Mutating a nanobody against the lipoprotein carrier LolA

The target is LolA, the outer membrane lipoprotein carrier protein, from Crocitinomicaceae. The site covers several strands, their neighboring loops and some helical residues, and the binder is a 112-residue nanobody. All structures and binding outcomes here are computed predictions, and none comes from an experiment.

Target sequence, possibly a single domain: MKPVLLLFIFISLNIYAQEVPLTETELKAFTTRIETETKKLTSLTTDFEQQKHLAFLSNDIQSYGKMFLRADGALKWSYTEPNKYSVIFKNNAIYINDNGKKSTVSGDQDMFKKINHLIAGSVSGKLFNDNDFSIRYFKVDNEIKVKLIPDNKTLKKYLTEVHLYFPQNEALVSKVKLIEPSGDYTLILFKNKKLNVKIDPNIFKH

Starting nanobody: EVQLVESGGGLVQAGGSLRLSCVASGINFSNRVLAWYRQPPGNERDWVATIYKTETKYADSVKGRFTVSRDNAKNTLYLQMNSLEPEDTATYYCWDSDLFIWGQGTLVTVSS

Modelled complex:
């Protein structure tokens, strides 16, 4: 039974050694790569998978859909499974279509807007100059991990951290993690990204 | 407009009961993660209870006294509050965890 003890030691070391802050040179290379690629970007379409983890559930809640992003910052989340609905963020406003029933979200619902601004900004290369968050940059495994920590007292009650993951050789976010104070979280994975394909203008119509 | 509208708040004596309701319009509550939060006067909002389908979780301060439930046909979330204490005085908010949106709140005042 000696192999079990060796496994325990390696697990502990890996947890601490996985996140290393970016050097100034690495950060400049990262930000330059993102800026360069966003000058070329007119649109993005991607599949997404969403896992919502609640500690009291045996299994995570799985959702699936497509995300559409236009260079002007218009963003659509189109959920297809298990429930069909869509959310459009454009011109600092939010529009919802719940299985054909159209509605808007009040302007005083700030948190959803802030999260969508971060995601749209990360994909469009407009780096995170939001006064509501402190931003830290790490390398971990073969990814760059960006931690956004809310500075706003109100945001801190609902959102402990936002983590954005960029594959080492890419300028586009591949994974987003939204962490709540309870330890519950939402994980969004982007797959099958297609850049600069023409998006039907009706996609962003409400 | 998406709206979460809380009701059922009011003034109640310690030891009493209230039932809060949250009616949704513009979205369907079915299969959503829903919660109650409360904001005591002069304090931040604190989590009270979460429900997904039939599974529930409660803050320690309300376990055994509060019950969260839902009626999907009425698009309504409920909070049954029993054995109320003055420390339960707060504005109570309905929360949709999938969209991160709030209701307008309903005030509960518990007097001694």
């Amino acid at each position: 039974m000696k192999p079990v003890l060796l496994l325990f030691i390696f697990i502990s070391l890996n947890i601490y050694a996985q996140e290393v802050p970016l050097t100034e040179t690495e950060l400049k290379a990262f930000t330059t790569r993102i800026e360069t690629e966003t000058k070329k970007l007119t649109s993005l379409t991607t599949d997404f998978e969403q896992q919502k983890h609640l500690a009291f559930l045996s299994n995570d809640i799985q959702s699936y859909g497509k995300m559409f992003l236009r260079a002007d910052g218009a963003l659509k989340w189109s959920y297809t499974e298990p429930n069909k609905y869509s959310v459009i963020f454009k011109n600092n406003a939010i529009y919802i279509n719940d299985n054909g029933k159209k509605s808007t979200v009040s302007g005083d619902q700030d948190m959803f807007k802030k999260i969508n601004h971060l995601i749209a900004g990360s994909v469009s290369g407009k780096l995170f100059n939001d006064n509501d968050f402190s931003i830290r940059y790490f390398k971990v495994d073969n990814e760059i991990k960006v931690k956004l920590i809310p500075d706003n007292k109100t945001l801190k009650k609902y959102l402990t951290e936002v983590h954005l993951y960029f594959p080492q050789n890419e300028a586009l976010v591949s994974k987003v993690k939204l962490i709540e104070p309870s330890g519950d979280y939402t994980l969004i994975l982007f797959k099958n990204k297609k850049l600069n394909v023409k998006i039907d203008p009706n996609i962003f119509k409400h | 407009e998406v709206q979460l509208v809380e009701s059922g708040g009011g003034l109640v004596q310690a030891g009493g009961s209230l039932r809060l309701s949250c009616v949704a319009s513009g979205i369907n509550f079915s299969n959503r993660v829903l919660a109650w939060y409360r904001q005591p006067p002069g304090n931040e909002r604190d989590w009270v209870a979460t429900i997904y389908k039939t599974e529930t979780k409660y803050a320690d301060s309300v376990k055994g006294r509060f019950t969260v439930s839902r009626d999907n046909a009425k698009n309504t979330l409920y909070l049954q509050m029993n054995s109320l204490e003055p420390e339960d005085t707060a504005t109570y908010y309905c929360w949709d965890s999938d969209l991160f949106i709030w209701g307008q709140g309903t005030l509960v005042t518990v007097s001694s």

Numbering is sequential along each chain and follows no antibody scheme. At the start, the binder's CDR1 reaches target I96, D98 and S103, as well as K52 and L54. CDR2 lies against target F56, L57 and I61, while CDR3 meets a hydrophobic patch around target M111 and F112.

Round 1 makes D98→N and F100→V in CDR3, and the variant should bind more tightly than the starting design. Binder position 98 goes from grazing target K52 to grazing F112. The phenylalanine packs against target M111, I115 and L178, whereas the smaller valine rests on Y158. Binder E55 also gains hydrogen bonds to target S58, while binder S97 and W102 each lose one. Removing a charge and a bulky ring may let the nanobody settle differently, though neither mutation can be credited alone. Both carry forward as the running best.

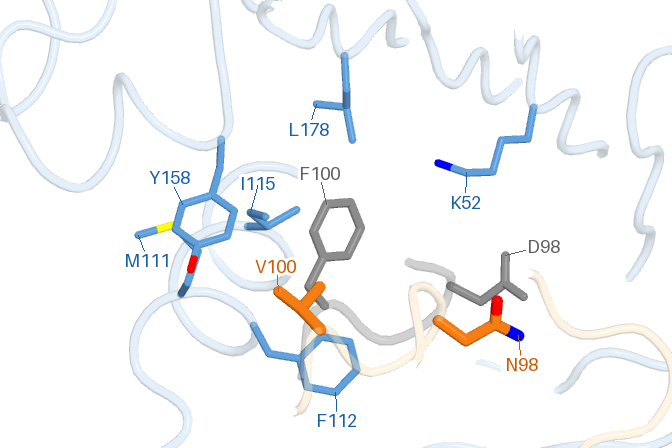
D98→N and F100→V, with old side chains in gray, new ones in orange, and target K52, M111, F112, I115, Y158 and L178 in blue. These views use one predicted model apiece and draw its polar contacts as dashes; the text counts only contacts that most of the models share.

Round 2 assesses T56→L in CDR2, and the binder is predicted to underperform the running best. The threonine only brushes target F56, and leucine finds no lasting partner. Binder V33 and W47 gain packing, but R32 loses its hydrogen bond to target Y85, so the cost may be indirect.

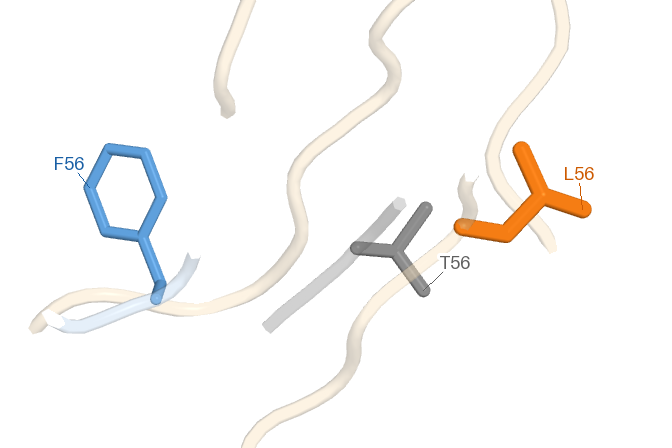
T56→L beside target F56.

Round 3 brings R32→N in CDR1 and K57→N in CDR2, and the expected effect is a looser hold. Binder R32 packs and hydrogen bonds with target Y85 and forms a salt bridge with target D98. The shorter, neutral asparagine keeps none of this. At binder position 57, packing against target F56 gives way to a hydrogen bond with its backbone. Losing the arginine looks like the greater cost.

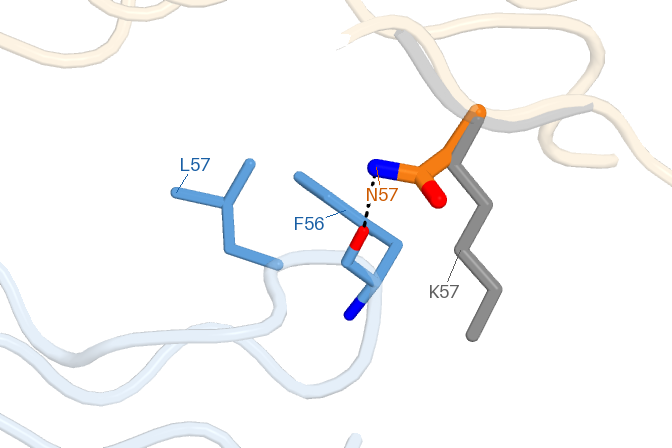
K57→N near target F56 and L57, with the old binder laid onto the new pose.

Round 4 pairs V33→I in CDR1 with K57→G, and this variant should bind more tightly than the running best. Valine touches only target L54, while isoleucine, one carbon larger, also reaches K52 and I61. Glycine gives up most of the contact with target F56, and binder R32 loses its salt bridge. Fuller packing at position 33 plausibly outweighs those losses, although the glycine may contribute too. Both mutations are kept.

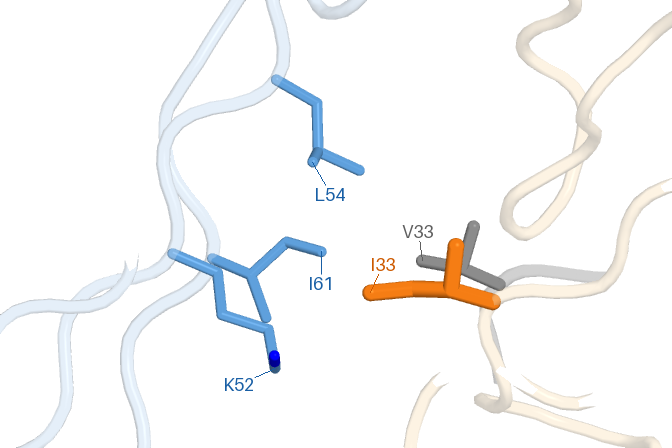
V33→I among target K52, L54 and I61.

Round 5 tests T56→E with L99→S in CDR3, and the binder is predicted to fall far below the running best. Position 56 skims target F56 either way. Binder L99, however, sits against target I96 and F112, and the small, polar serine hardly reaches F112. Neighboring V100 also comes away from target M111 and Y158, which points to lost hydrophobic packing as the main problem.

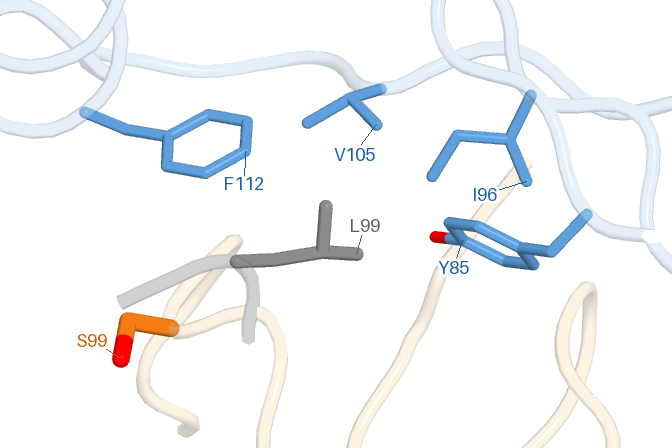
L99→S with target Y85, I96, V105 and F112.

Round 6 changes CDR1 with I27→Y and R32→S, and the modelled hold is much looser. Tyrosine, like the isoleucine it replaces, makes only glancing contact with target D98. Serine loses the arginine's hydrogen bond and packing with target Y85, and CDR3 sheds contacts with target F112 and Y158. The added ring seems to offer little in return.

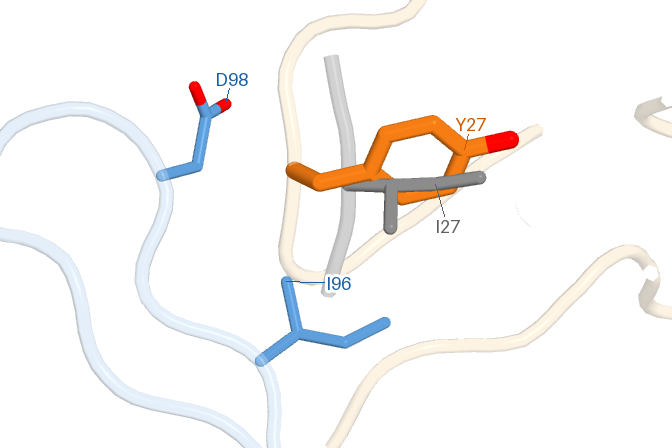
I27→Y near target I96 and D98.

Round 7 combines R32→F with I101→S in CDR3, and the variant should bind less tightly than the running best. Phenylalanine still lies against target Y85 but cannot supply arginine's hydrogen bond. Serine gives up most of the isoleucine's contact with target Q109. Either loss could account for the result.

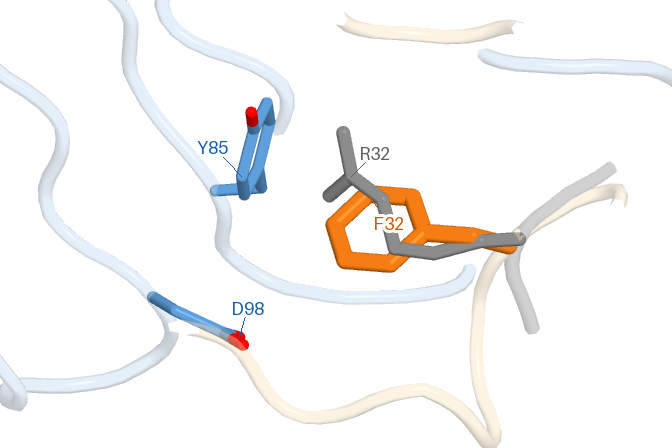
R32→F with target Y85 and D98.

Round 8 assesses G26→S in CDR1 and Y52→D in CDR2, and the binder is predicted to underperform the running best by a wide margin. Before the change, the G26 backbone hydrogen bonds to target S103, and Y52 covers target F56, L57 and I61. The variant cannot be placed reliably on LolA, so its contacts are unknown. A carboxylate facing that hydrophobic patch is a reasonable suspect, but this round cannot separate the two mutations.

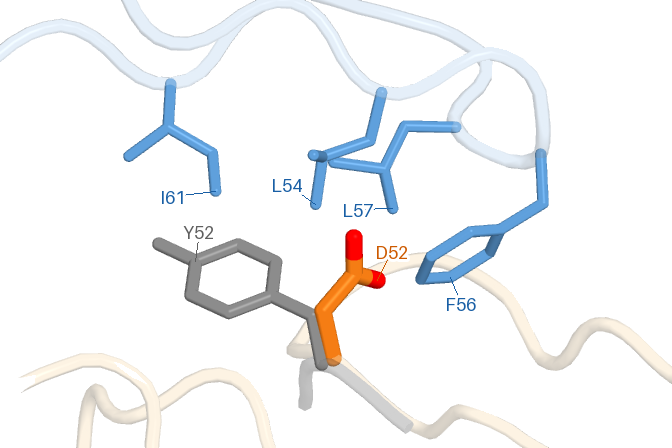
Y52→D near target L54, F56, L57 and I61, with the variant laid onto the earlier design's pose.

Round 9 makes I27→T and R32→D, and the computed effect is a far looser hold. Threonine stays peripheral, brushing target I96 and S103. Aspartate loses the contact with target Y85 and may be repelled by target D98, the arginine's occasional partner. The backbone hydrogen bond from binder N28 to target D98 disappears as well.

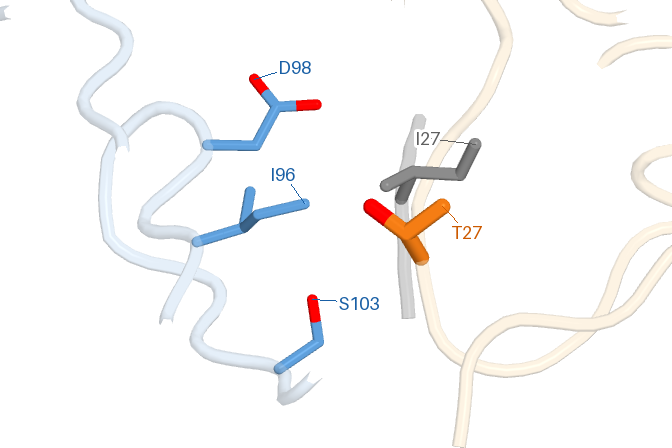
I27→T with target I96, D98 and S103.

Round 10 pairs T56→S with L99→K, and the variant should bind far less tightly than the running best. Serine keeps the same faint contact with target F56. Lysine leaves the leucine's place against target I96 and F112 and lies along Y85 instead, while binder V100 loses target M111. A charged side chain probably suits this hydrophobic spot poorly, much as serine seems to in round 5.

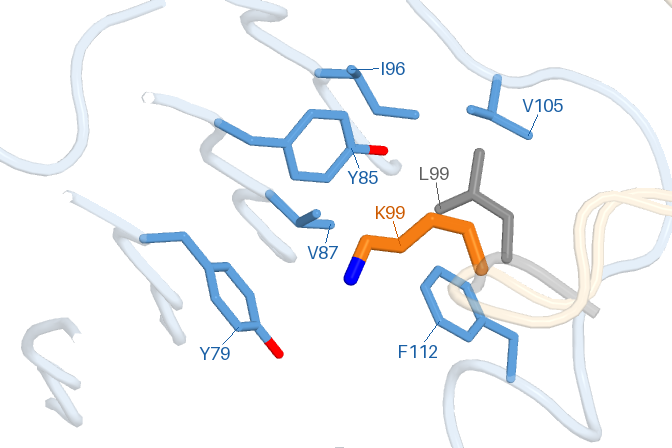
L99→K among target Y79, Y85, V87, I96, V105 and F112.

Round 11 tests Y52→F and E55→L in CDR2, and the binder is predicted to do much worse than the running best. Without its hydroxyl, the ring keeps target I61 but loses F56 and L57. Binder E55 packs against those same two residues and hydrogen bonds to both the backbone and side chain of target S58, whereas leucine retains only L57. Both mutations thin the contact with one target loop, so they may share the blame.

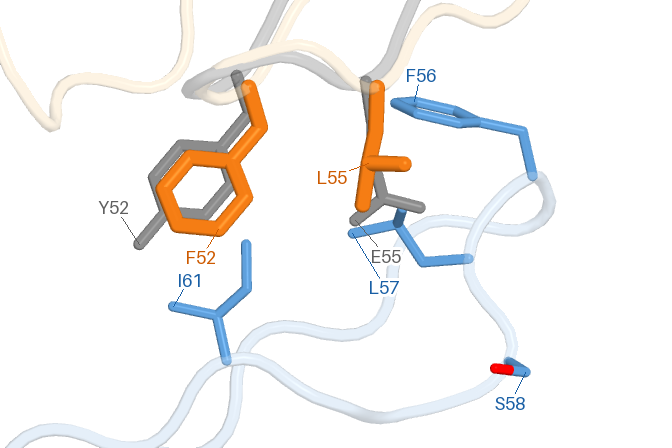
Y52→F and E55→L against target F56, L57, S58 and I61.

Round 12 brings N28→H and I33→L in CDR1, and the expected hold is looser. Histidine preserves the backbone hydrogen bond to target D98 and adds packing against target D98 and K101. Leucine keeps target K52 and L54 but misses I61. Since valine also falls short of I61 going into round 4, isoleucine's shape may matter, though the histidine could carry its own cost.

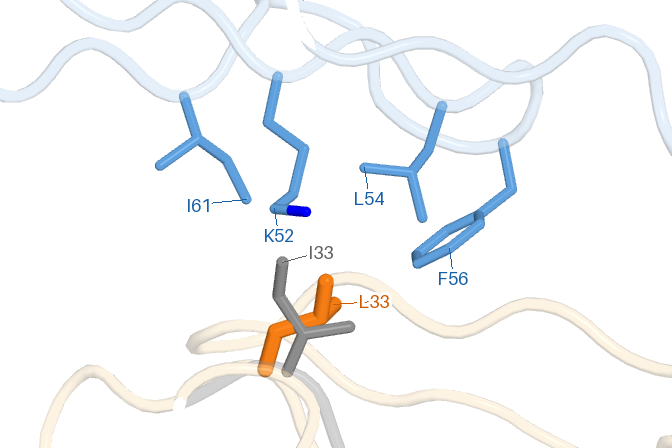
I33→L with target K52, L54, F56 and I61.

Round 13 makes Y52→D alone, and the variant should bind much less tightly than the running best. Aspartate keeps none of the tyrosine's packing with target F56, L57 and I61, and binder E55 loses F56 too. This mutation is therefore enough for a large predicted loss without G26→S, probably because a short, charged group cannot cover a nonpolar surface.

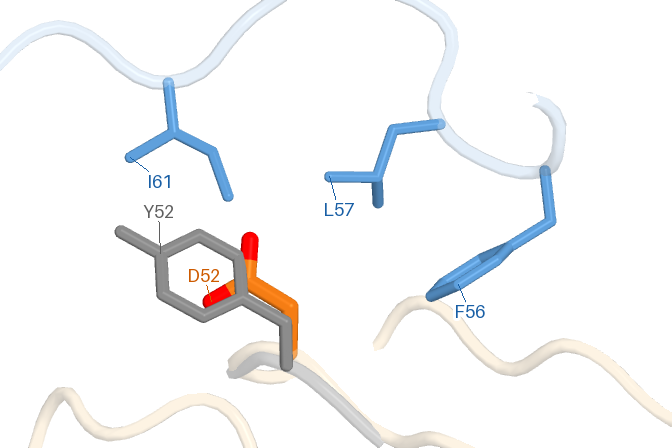
Y52→D beside target F56, L57 and I61.

Round 14 assesses E55→V alone, and the binder is predicted to underperform the running best badly. Valine still packs against target F56 and L57, but both hydrogen bonds to target S58 are gone. CDR3 also loses contact with target I96 and M111. The likely lesson is that glutamate's polar tip anchors this loop in a way packing alone cannot.

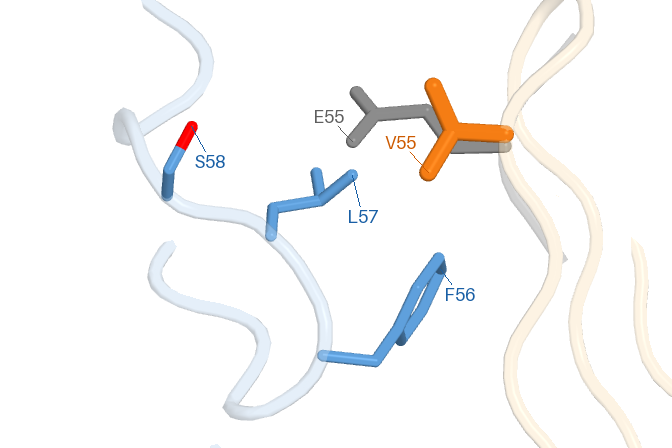
E55→V with target F56, L57 and S58.

Round 15 combines E55→F with I101→W, and the modelled hold is far looser. Phenylalanine, like valine, keeps target F56 and L57 but cannot bond to S58. Tryptophan trades target Q109 for I96, V105 and F112, perhaps crowding binder L99, which loses I96. The new aromatic contacts apparently do not repay what is lost.

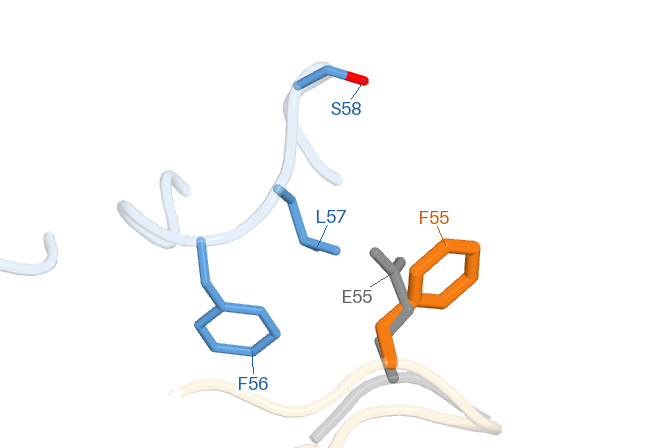
E55→F with target F56, L57 and S58.

Round 16 makes I51→Y and G57→L in CDR2, and the variant should bind less tightly than the running best. Tyrosine loses the isoleucine's slight touch on target F56, while leucine packs against that ring more fully than glycine does. The whole nanobody shifts, taking binder R32 off target Y85 and binder I33 off target K52. The added bulk may be hard to fit without disturbing CDR1.

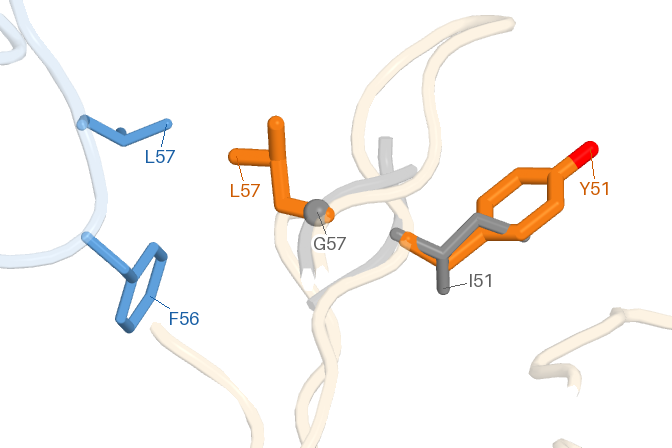
I51→Y and G57→L near target F56 and L57, with the old binder laid onto the new pose.

Round 17 assesses S97→K in CDR3, and the binder is predicted to outperform the running best. Serine only grazes target K52, whereas lysine packs against target L54 and forms a salt bridge with target E180. Binder W95 also gains contact with target Y158. Lysine appears to suit the spot twice over, with a long nonpolar stem for packing and a positive tip that reaches an acid. The mutation is kept.

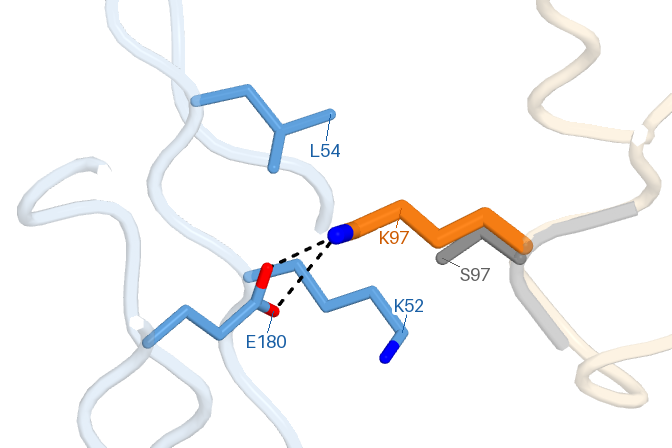
S97→K with target K52, L54 and E180.

The round 17 design is the best overall. It carries V33→I, K57→G, S97→K, D98→N and F100→V, and is predicted to bind far better than the start.

Final nanobody: EVQLVESGGGLVQAGGSLRLSCVASGINFSNRILAWYRQPPGNERDWVATIYKTETGYADSVKGRFTVSRDNAKNTLYLQMNSLEPEDTATYYCWDKNLVIWGQGTLVTVSS

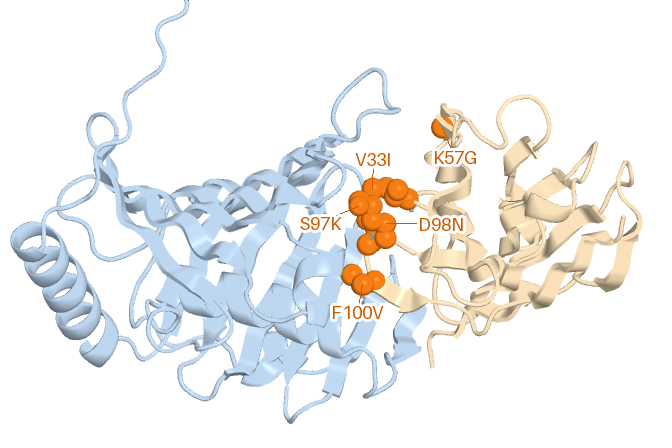
The final complex, with LolA in pale blue, the nanobody in pale orange and side chains that differ from the start as orange spheres.

So what does LolA want from a binder? In CDR2, the predictions favor tyrosine at 52 over target F56, L57 and I61, and glutamate at 55 to hydrogen bond with target S58. In CDR3, they favor lysine at 97 to reach target E180. Single mutations support all three. On the weaker evidence of paired mutations, they also favor arginine at 32 against target Y85, isoleucine at 33 across target K52, L54 and I61, leucine at 99 against target F112, and valine at 100 among target M111, F112 and Y158.

The predictions argue against polar or charged replacements for binder L99, an acid at 52, purely hydrophobic side chains at 55, and extra bulk at 51, 56 and 57. They favor adding contacts where the existing hydrogen bonds and packing can stay largely in place.